Interviewer: What is the target, and what does the work start from? The two chains are these.
Target: MIYLKINKTEQNEIIALCDSNLIGKSFSEKDLNLDVNERFYKGDVLDEDKIVKILMNARNINIVGEEAMRLAVKHNIVEKENIIKIKNIPHSIIFEI
Starting binder: MDILLFLLRLMFRLAKEGKSRKEIKKEIDEYFEEFKKEEDDDKEDEKEAAKEFVYQLVDIVPN

Predicted complex (target, then binder):
Amino acid sequence: MIYLKINKTEQNEIIALCDSNLIGKSFSEKDLNLDVNERFYKGDVLDEDKIVKILMNARNINIVGEEAMRLAVKHNIVEKENIIKIKNIPHSIIFEI
Amino acid sequence: MDILLFLLRLMFRLAKEGKSRKEIKKEIDEYFEEFKKEEDDDKEDEKEAAKEFVYQLVDIVPN
């Protein structure tokens, strides 16, 4: 199950896409840290076609987890080269300046 | 001013200067505290979301 959260700033949006089973967990490996806090990541459960529509129109996207990442790679939202793993949890961030 | 764009530009400038991840996070924290002092409190969620996004980006971008 995947959560999608829209985090708004004054002029921008940040989309957080996250596997639901990761909510509230923290992962650390060497100097890398991943905190899957509810405030940023706990959003709505949407069907895949709605998720893809939102992601394709977004500039700033934070993706965490195997399910969320598989969906993002399937629809060419994320390139595999831009995925890191922290305690075997895949994480990727897309942004535009 | 949009805090997301400001923090993104700050992070890239510091990375280009050769700062470590720890140093970049420290500077983001310092600027974020200055923003909190100078802005009203009703935009706290926006500020925290922008900081969270950029903070996590620091961990992903290679040196």

Designer: The target is a DUF424 domain-containing protein from Archaea; the name marks a protein family whose function is unknown. The binder is a small helical protein. Nothing here has been tested at the bench: the structures are computed, and so is every verdict on how well a variant binds.

Interviewer: What does the site look like?

Designer: It has a greasy middle and polar edges. In the middle, the target's strands present Ile14, Ile61 and Ile93, with Phe95 and Ile97 just beyond and Asn60 and Asn62 among them. One edge is a polar stretch from Asn7 to Asn12, which includes the acidic Glu10. Another is a helix carrying Arg39, Phe40 and Tyr41, and His91 lies near the far end. The binder's first and third helices make most of the modelled contacts, with Phe53 of helix 3 in the greasy middle.

Interviewer: The first variant makes three swaps on the binder: tryptophan in place of Lys43, leucine in place of Glu46 and leucine in place of Ala49. What do the old residues do?

Designer: Lys43, in a loop, forms a salt bridge with the target's Glu10. Glu46, on helix 3, touches Thr9 and hydrogen-bonds to the backbone of Glu10. Ala49, a turn further on, rests against Asn7. With all three swaps, the modelled interface deteriorates, so the start remains the best design so far. The model no longer places the new side chains with confidence, so there are no contacts to read. A plausible reason is that greasy bulk replaces charge beside a polar stretch, though the three swaps can't be separated.

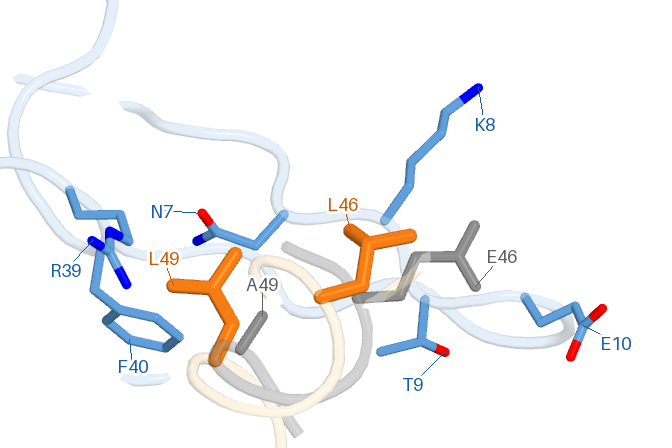
Leucine in place of binder residues Ala49 and Glu46, near the target's Asn7, Lys8, Thr9, Glu10, Arg39 and Phe40; old side chains are gray, new ones orange and target residues blue. Here and below, any dashes link polar atoms that lie close in one sampled model; the text goes by what most predictions agree on, which may be fewer bonds.

Interviewer: Next is isoleucine in place of Leu8, on the binder's first helix. What is at stake there?

Designer: Leu8 lies against the target's Ile97. The swap leaves the predicted binding about where it was, and it is not carried forward. Ile8 leans on Phe95 instead of Ile97. The two side chains are alike in size and greasiness, which probably explains the even result.

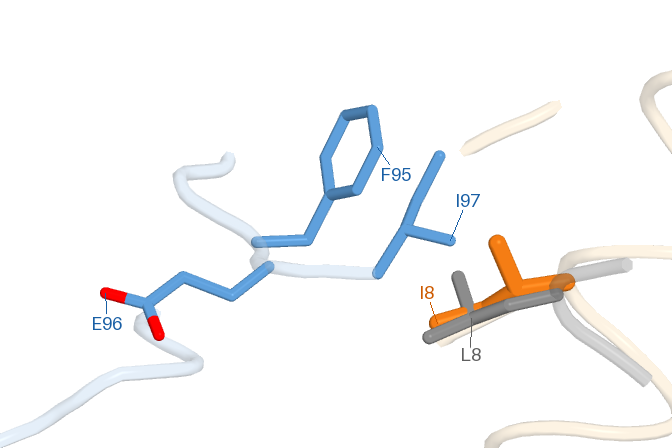
Isoleucine in place of binder residue Leu8, near the target's Phe95, Glu96 and Ile97.

Interviewer: Then tryptophan in place of Leu4, nearer the start of the same helix.

Designer: Leu4 touches the target's Asn12 and Ile14, where the polar edge meets the greasy middle. By the model, this variant is less likely to bind, and leucine stays. The tryptophan has no reliable position in the prediction. It is much larger than leucine, so the likely trouble is a lack of room.

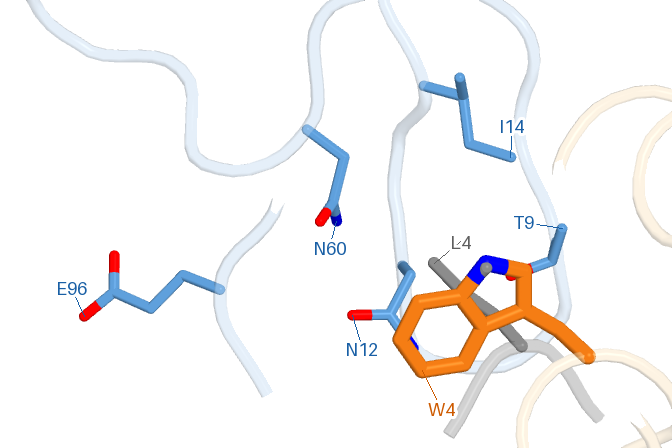
Tryptophan in place of binder residue Leu4, near the target's Thr9, Asn12, Ile14, Asn60 and Glu96.

Interviewer: The following variant returns to position 49, this time with asparagine in place of Ala49 and nothing else changed.

Designer: The alanine only rests against the target's Asn7. Asparagine brings a predicted gain, and this variant becomes the best design so far. Asn49 keeps the contact with Asn7 and adds hydrogen bonds to the backbone of Lys8 and to Arg39. It does so even though the binder's Asp2 gives up hydrogen bonds to Thr9 and to the backbone of Gln11. The inference is that a small polar side chain suits this polar patch, where alanine has nothing to bond with.

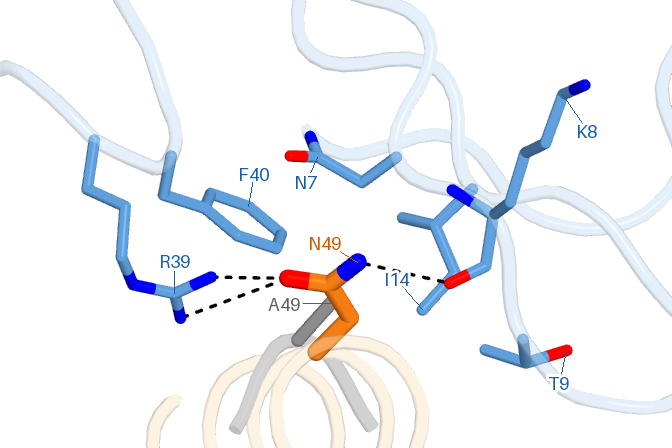
Asparagine in place of binder residue Ala49, near the target's Asn7, Lys8, Thr9, Ile14, Arg39 and Phe40.

Interviewer: Now the middle of the interface: isoleucine in place of Phe53.

Designer: Phe53 touches the target's Ile14, Phe40, Asn60, Asn62, Ile93 and Phe95. Swapping it out makes the modelled interaction weaker, so the phenylalanine stays. Ile53 still meets Ile14, Asn62, Ile93 and Phe95, but it misses Phe40 and Asn60. Over on helix 1, the binder's Phe12 also loses Phe95 and Ile97. Isoleucine is smaller and has no aromatic ring, so it probably fills this spot less well.

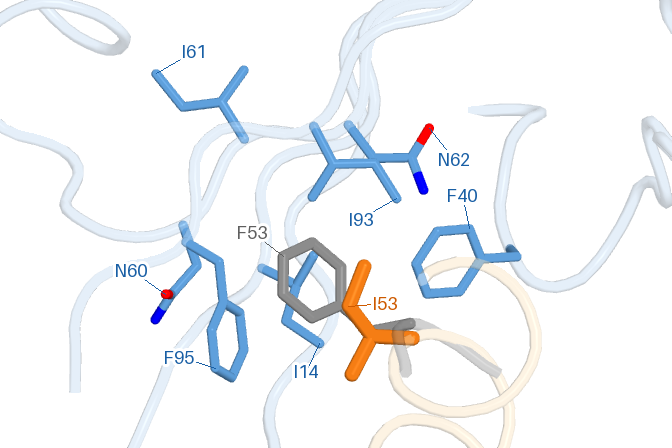
Isoleucine in place of binder residue Phe53, near the target's Ile14, Phe40, Asn60, Ile61, Asn62, Ile93 and Phe95.

Interviewer: Two swaps come together next: leucine in place of Phe12 and isoleucine in place of Glu46. What do those residues hold?

Designer: Phe12 sits on helix 1 against the target's Phe95 and Ile97. Glu46 lies along Lys8, Thr9 and Glu10. The pair is predicted to bind better, and both swaps are carried forward. Leu12 keeps both of its predecessor's contacts, and Ile46 keeps Thr9 and Glu10. Nearby, the backbone of the binder's Ile3 now hydrogen-bonds to Glu10, while Asp2 loses its hydrogen bond to Asn12. Removing a negative charge from beside Glu10 may help, but nothing here shows which swap matters.

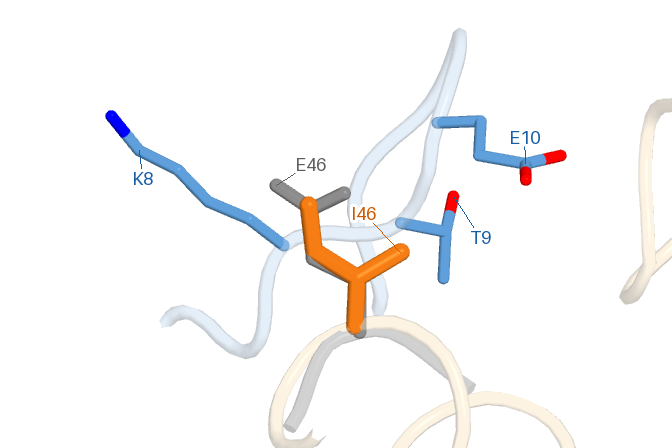
Isoleucine in place of binder residue Glu46, near the target's Lys8, Thr9 and Glu10.

Interviewer: The next variant has isoleucine in place of Leu5, phenylalanine in place of Lys25 and glycine in place of the newly gained Asn49.

Designer: Leu5 touches the target's Ile97, and Lys25, on helix 2, makes only light contact with Asn33. Asn49 has the contact with Asn7 and the hydrogen bonds to Arg39 and the Lys8 backbone. The result is a large predicted loss, and none of the three is kept. The model can't settle the new residues against the target. Glycine has no side chain to replace those hydrogen bonds, which is a likely part of the trouble, but the other two swaps may share the blame.

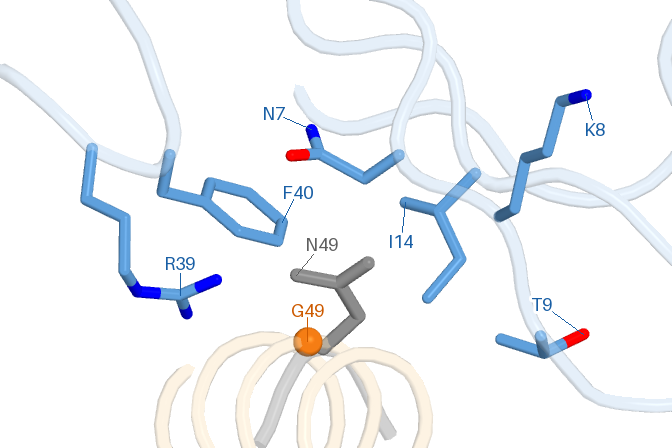
Glycine in place of binder residue Asn49, laid onto the earlier design's pose, near the target's Asn7, Lys8, Thr9, Ile14, Arg39 and Phe40.

Interviewer: Position 5 then gets a swap of its own, threonine in place of Leu5.

Designer: The leucine's partner is again the target's Ile97. The model sees no real difference, and the best design so far keeps its leucine. Thr5 has only a faint contact with Ile97, while the binder's Asp2 moves against Glu10. Leu5 seems to sit at the margin of the interface, where a smaller, more polar residue costs little.

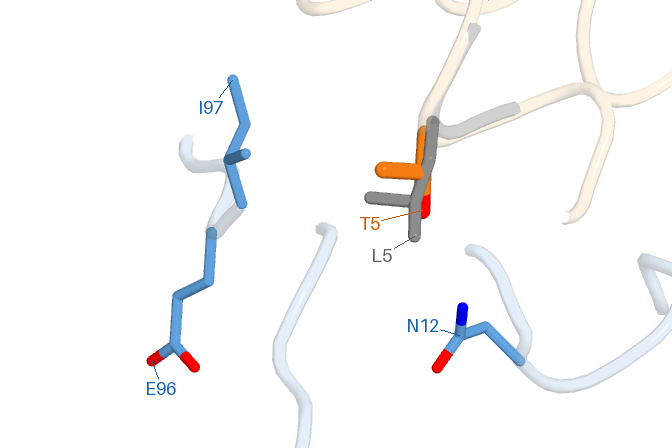
Threonine in place of binder residue Leu5, near the target's Asn12, Glu96 and Ile97.

Interviewer: Asparagine in place of Gln56 is next, towards the far end of helix 3. These two differ by very little.

Designer: They share the same amide group, and asparagine is one carbon shorter. In the best design so far, Gln56 rests against the target's His91. With asparagine there, the modelled interface improves, and the swap is carried forward. Asn56 keeps His91 and adds a hydrogen bond to Tyr41. The binder's Glu52, one turn back, also picks up a salt bridge with Arg39. The shorter side chain may simply place its amide better for Tyr41.

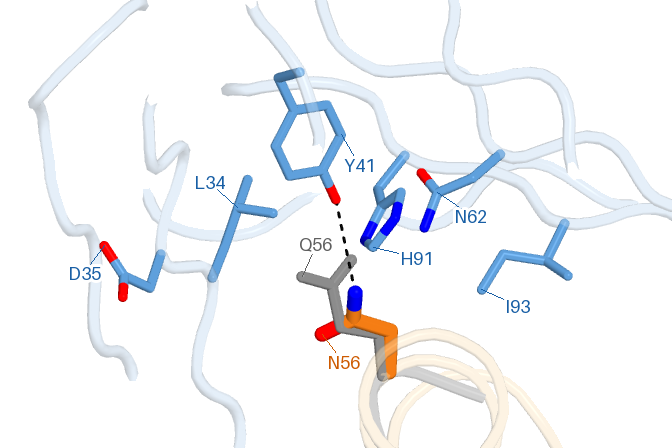
Asparagine in place of binder residue Gln56, near the target's Leu34, Asp35, Tyr41, Asn62, His91 and Ile93.

Interviewer: What about phenylalanine in place of Leu5 together with glutamine in place of Ala50?

Designer: Leu5 has its usual contact with the target's Ile97, and Ala50, on helix 3, just grazes Ile14. Together the swaps are predicted to bind much worse, and neither is kept. Yet the contacts look respectable: Phe5 still reaches Ile97, and Gln50 meets Thr9 and hydrogen-bonds to the backbone of Glu10. The only listed loss is the binder's Leu4 letting go of Thr9. That hardly accounts for so large a drop, so the cause stays open.

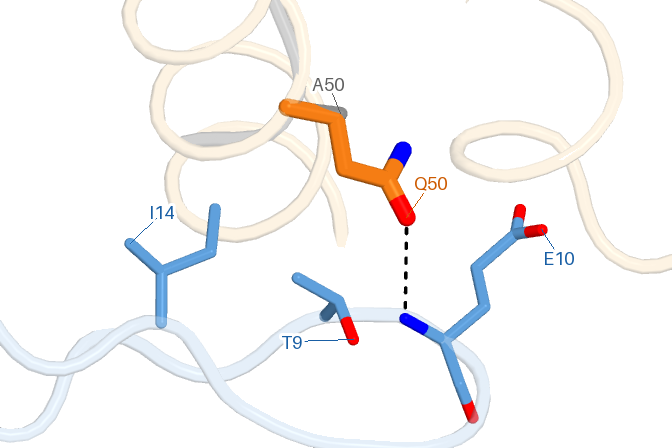
Glutamine in place of binder residue Ala50, near the target's Thr9, Glu10 and Ile14.

Interviewer: Another triple follows: serine in place of Arg21, tyrosine in place of Phe53 and proline in place of Asn56.

Designer: Arg21, on helix 2, forms a salt bridge with the target's Asp31 and touches Leu32. Phe53 fills the greasy middle, and Asn56 has Tyr41 and His91. By the model, this variant is far less likely to bind, and the best design so far stands. None of the new side chains gets a dependable position. Proline tends to disrupt a helix, so it is a natural suspect in helix 3, but the variant doesn't isolate it.

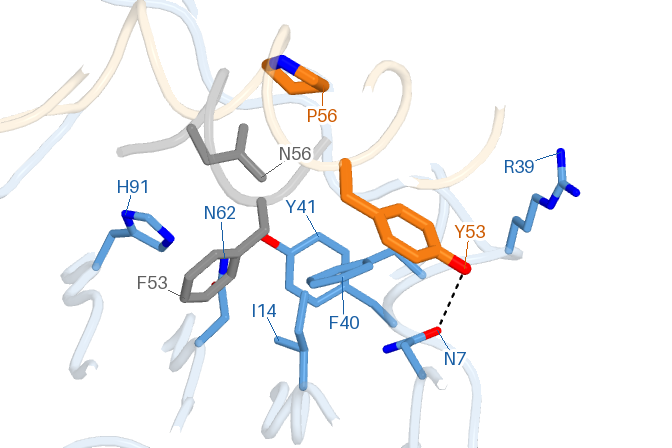
Tyrosine in place of binder residue Phe53 and proline in place of Asn56, near the target's Asn7, Ile14, Arg39, Phe40, Tyr41, Asn62 and His91.

Interviewer: Alanine in place of Leu57 looks like a plain cut in size. What does the leucine cover?

Designer: It covers the target's Ile93 and Phe95. The predicted binding holds level without it, though the swap isn't adopted. Ala57 only skims those two residues. Meanwhile the binder's Met11 and Val61 reach Phe95, and Asn56 reaches Ile93. These neighbours perhaps make up for the missing bulk.

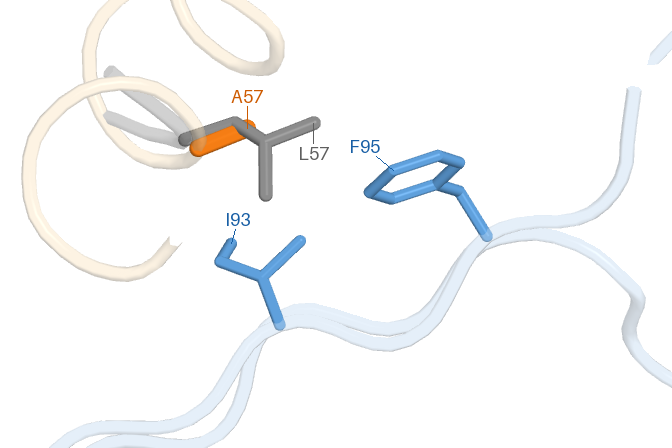
Alanine in place of binder residue Leu57, near the target's Ile93 and Phe95.

Interviewer: Next, valine in place of Leu8, histidine in place of Asn56 and asparagine in place of Asp59.

Designer: Leu8 touches the target's Phe95 and Ile97. Asn56 has its hydrogen bond to Tyr41 and its contact with His91. Asp59, near the end of helix 3, touches Leu32 and hydrogen-bonds to the backbone of Asn33. Together the swaps weaken the modelled interaction severely, and all three are dropped. Val8 and Asn59 keep the old contacts, and Asn59 adds Ile86. His56 gains Leu34 and a hydrogen bond to the backbone of Asp35 but gives up Tyr41. The binder's Leu12 also comes away from Phe95 and Ile97. Less greasy contact there may be part of the reason, though the swaps can't be told apart.

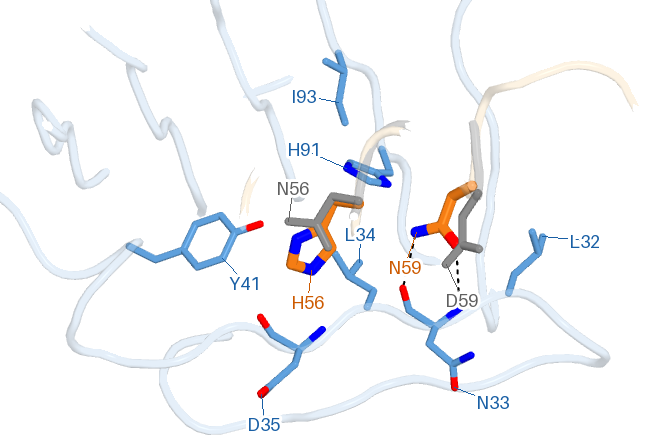
Histidine in place of binder residue Asn56 and asparagine in place of Asp59, near the target's Leu32, Asn33, Leu34, Asp35, Tyr41, His91 and Ile93.

Interviewer: And histidine in place of Ile46, valine in place of Ile60 and tyrosine in place of Val61?

Designer: Ile46 lies along the target's Lys8, Thr9 and Glu10. Ile60 covers Ile84, His91, Ser92 and Ile93, while Val61, just past the helix, has no steady partner. This combination brings a predicted gain and becomes the best design so far. His46 and Val60 keep every contact of the residues they replace, and Tyr61 finds Phe95. The binder's Asp2 regains hydrogen bonds to Thr9 and to the backbone of Gln11. An aromatic residue beside Phe95 is a reasonable source of the gain, but the credit can't be divided among the three.

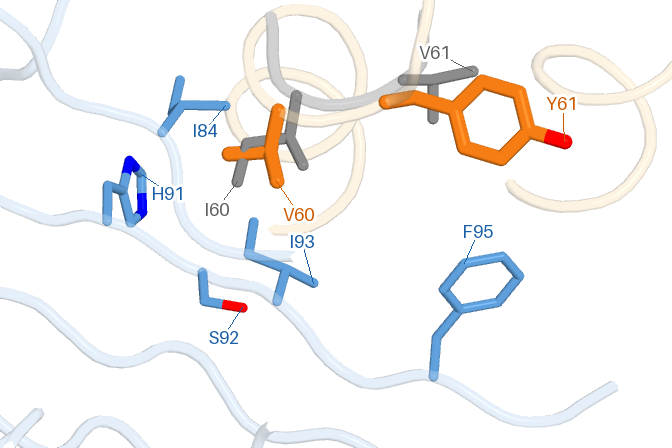
Valine in place of binder residue Ile60 and tyrosine in place of Val61, near the target's Ile84, His91, Ser92, Ile93 and Phe95.

Interviewer: Then isoleucine in place of Lys47, which removes a charge.

Designer: Lys47 forms a salt bridge with the target's Glu10. Even so, the model rates the variant on a par with the best design so far, which keeps its lysine. Ile47 finds no steady partner. The binder's Asp2, however, is no longer close to Glu10, so a lost attraction and an eased repulsion may roughly cancel.

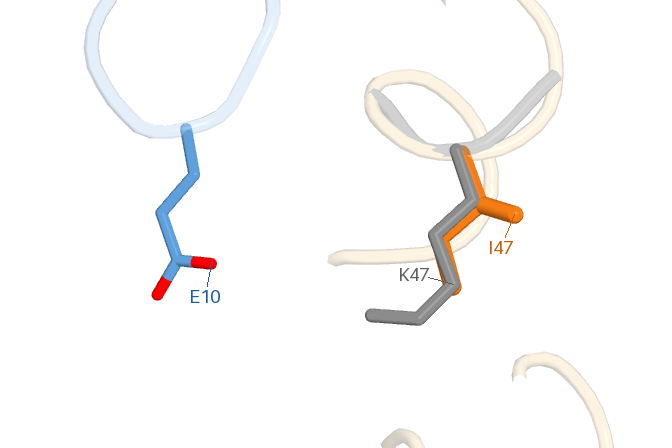
Isoleucine in place of binder residue Lys47, near the target's Glu10.

Interviewer: Isoleucine in place of Glu52 removes another charge. Is there more to lose here?

Designer: On paper, yes: Glu52 hydrogen-bonds to the target's Asn37, forms a salt bridge with Arg39 and touches Phe40. The prediction barely registers the change, and glutamate is retained. Ile52 loses both polar links and keeps Phe40. Its greasier side chain may suit Phe40 well enough to offset them.

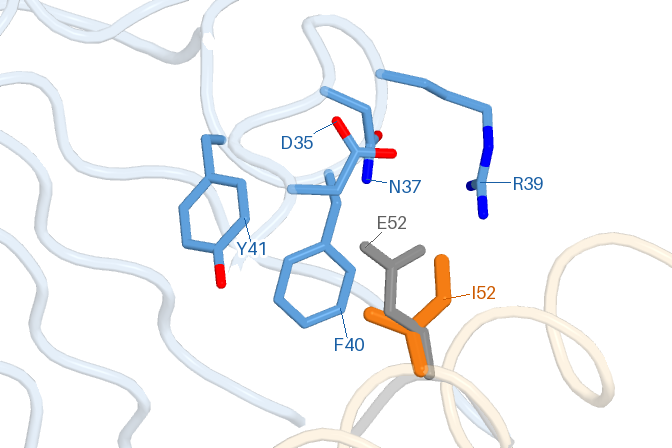
Isoleucine in place of binder residue Glu52, near the target's Asp35, Asn37, Arg39, Phe40 and Tyr41.

Interviewer: Position 53 comes up again, with methionine in place of Phe53.

Designer: The phenylalanine now touches the target's Ile14, Phe40, Asn60, Ile61, Asn62, Ile93 and Phe95. With methionine, the modelled interface deteriorates badly, and the swap is rejected. Met53 keeps Ile14, Asn60, Ile93 and Phe95 but loses Phe40, Ile61 and Asn62. The binder's Asp2 also loses its links to Thr9, Glu10 and the Gln11 backbone. Methionine is greasy but not aromatic, so greasiness alone seems not to be enough here.

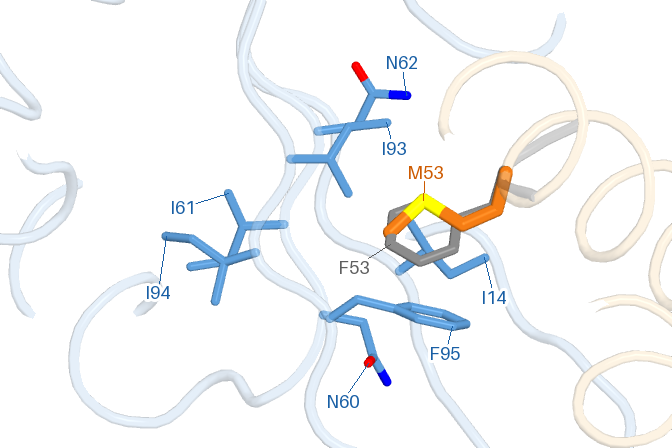
Methionine in place of binder residue Phe53, near the target's Ile14, Asn60, Ile61, Asn62, Ile93, Ile94 and Phe95.

Interviewer: Where does that leave the design?

Designer: The overall best is the variant that brought in His46, Val60 and Tyr61, on top of Leu12, Asn49 and Asn56. It is predicted to bind far better than the start, with a confidently modelled interface.
Final binder: MDILLFLLRLMLRLAKEGKSRKEIKKEIDEYFEEFKKEEDDDKEDHKENAKEFVYNLVDVYPN

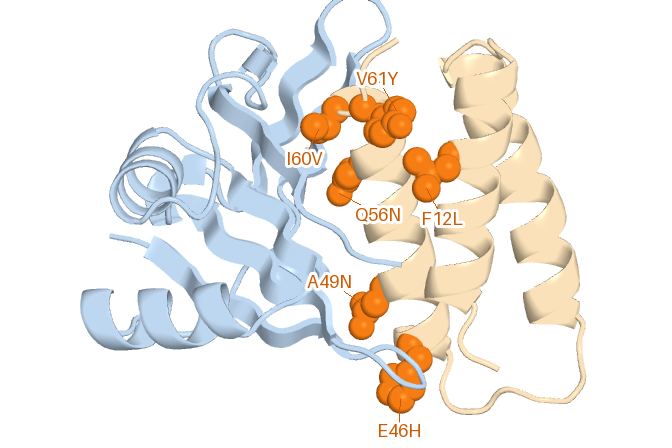
The whole final complex, with the target pale blue, the binder pale orange and the side chains that differ from the start shown as orange spheres.

Interviewer: So what does this target want from a binder?

Designer: The predictions favor a large aromatic side chain at binder position 53, set among the target's Ile14, Phe40, Ile93 and Phe95. Phenylalanine outdoes isoleucine and methionine there in single swaps, and tyrosine appears only in a failed combination. Around it, they favor small amides: asparagine at 49 for Asn7, Arg39 and the Lys8 backbone, and asparagine at 56 for Tyr41 and His91. Both are gains from single swaps.

On helix 1, they favor greasy residues of moderate size facing Phe95 and Ile97. Leucine and isoleucine do equally well at 8, leucine at 12 belongs to a winning pair, and tryptophan at 4 is a predicted loss. Tyrosine at 61 and histidine at 46 look promising, but they arrive together with valine at 60. Positions 5, 47, 52 and 57 each tolerate a swap, so they offer room to change other properties.

What to avoid is trimming or replacing Phe53, or crowding position 4. Proline at 56, glycine at 49 and greasy bulk along the polar edge near Glu10 are also poor bets, though each of those is seen only alongside other swaps.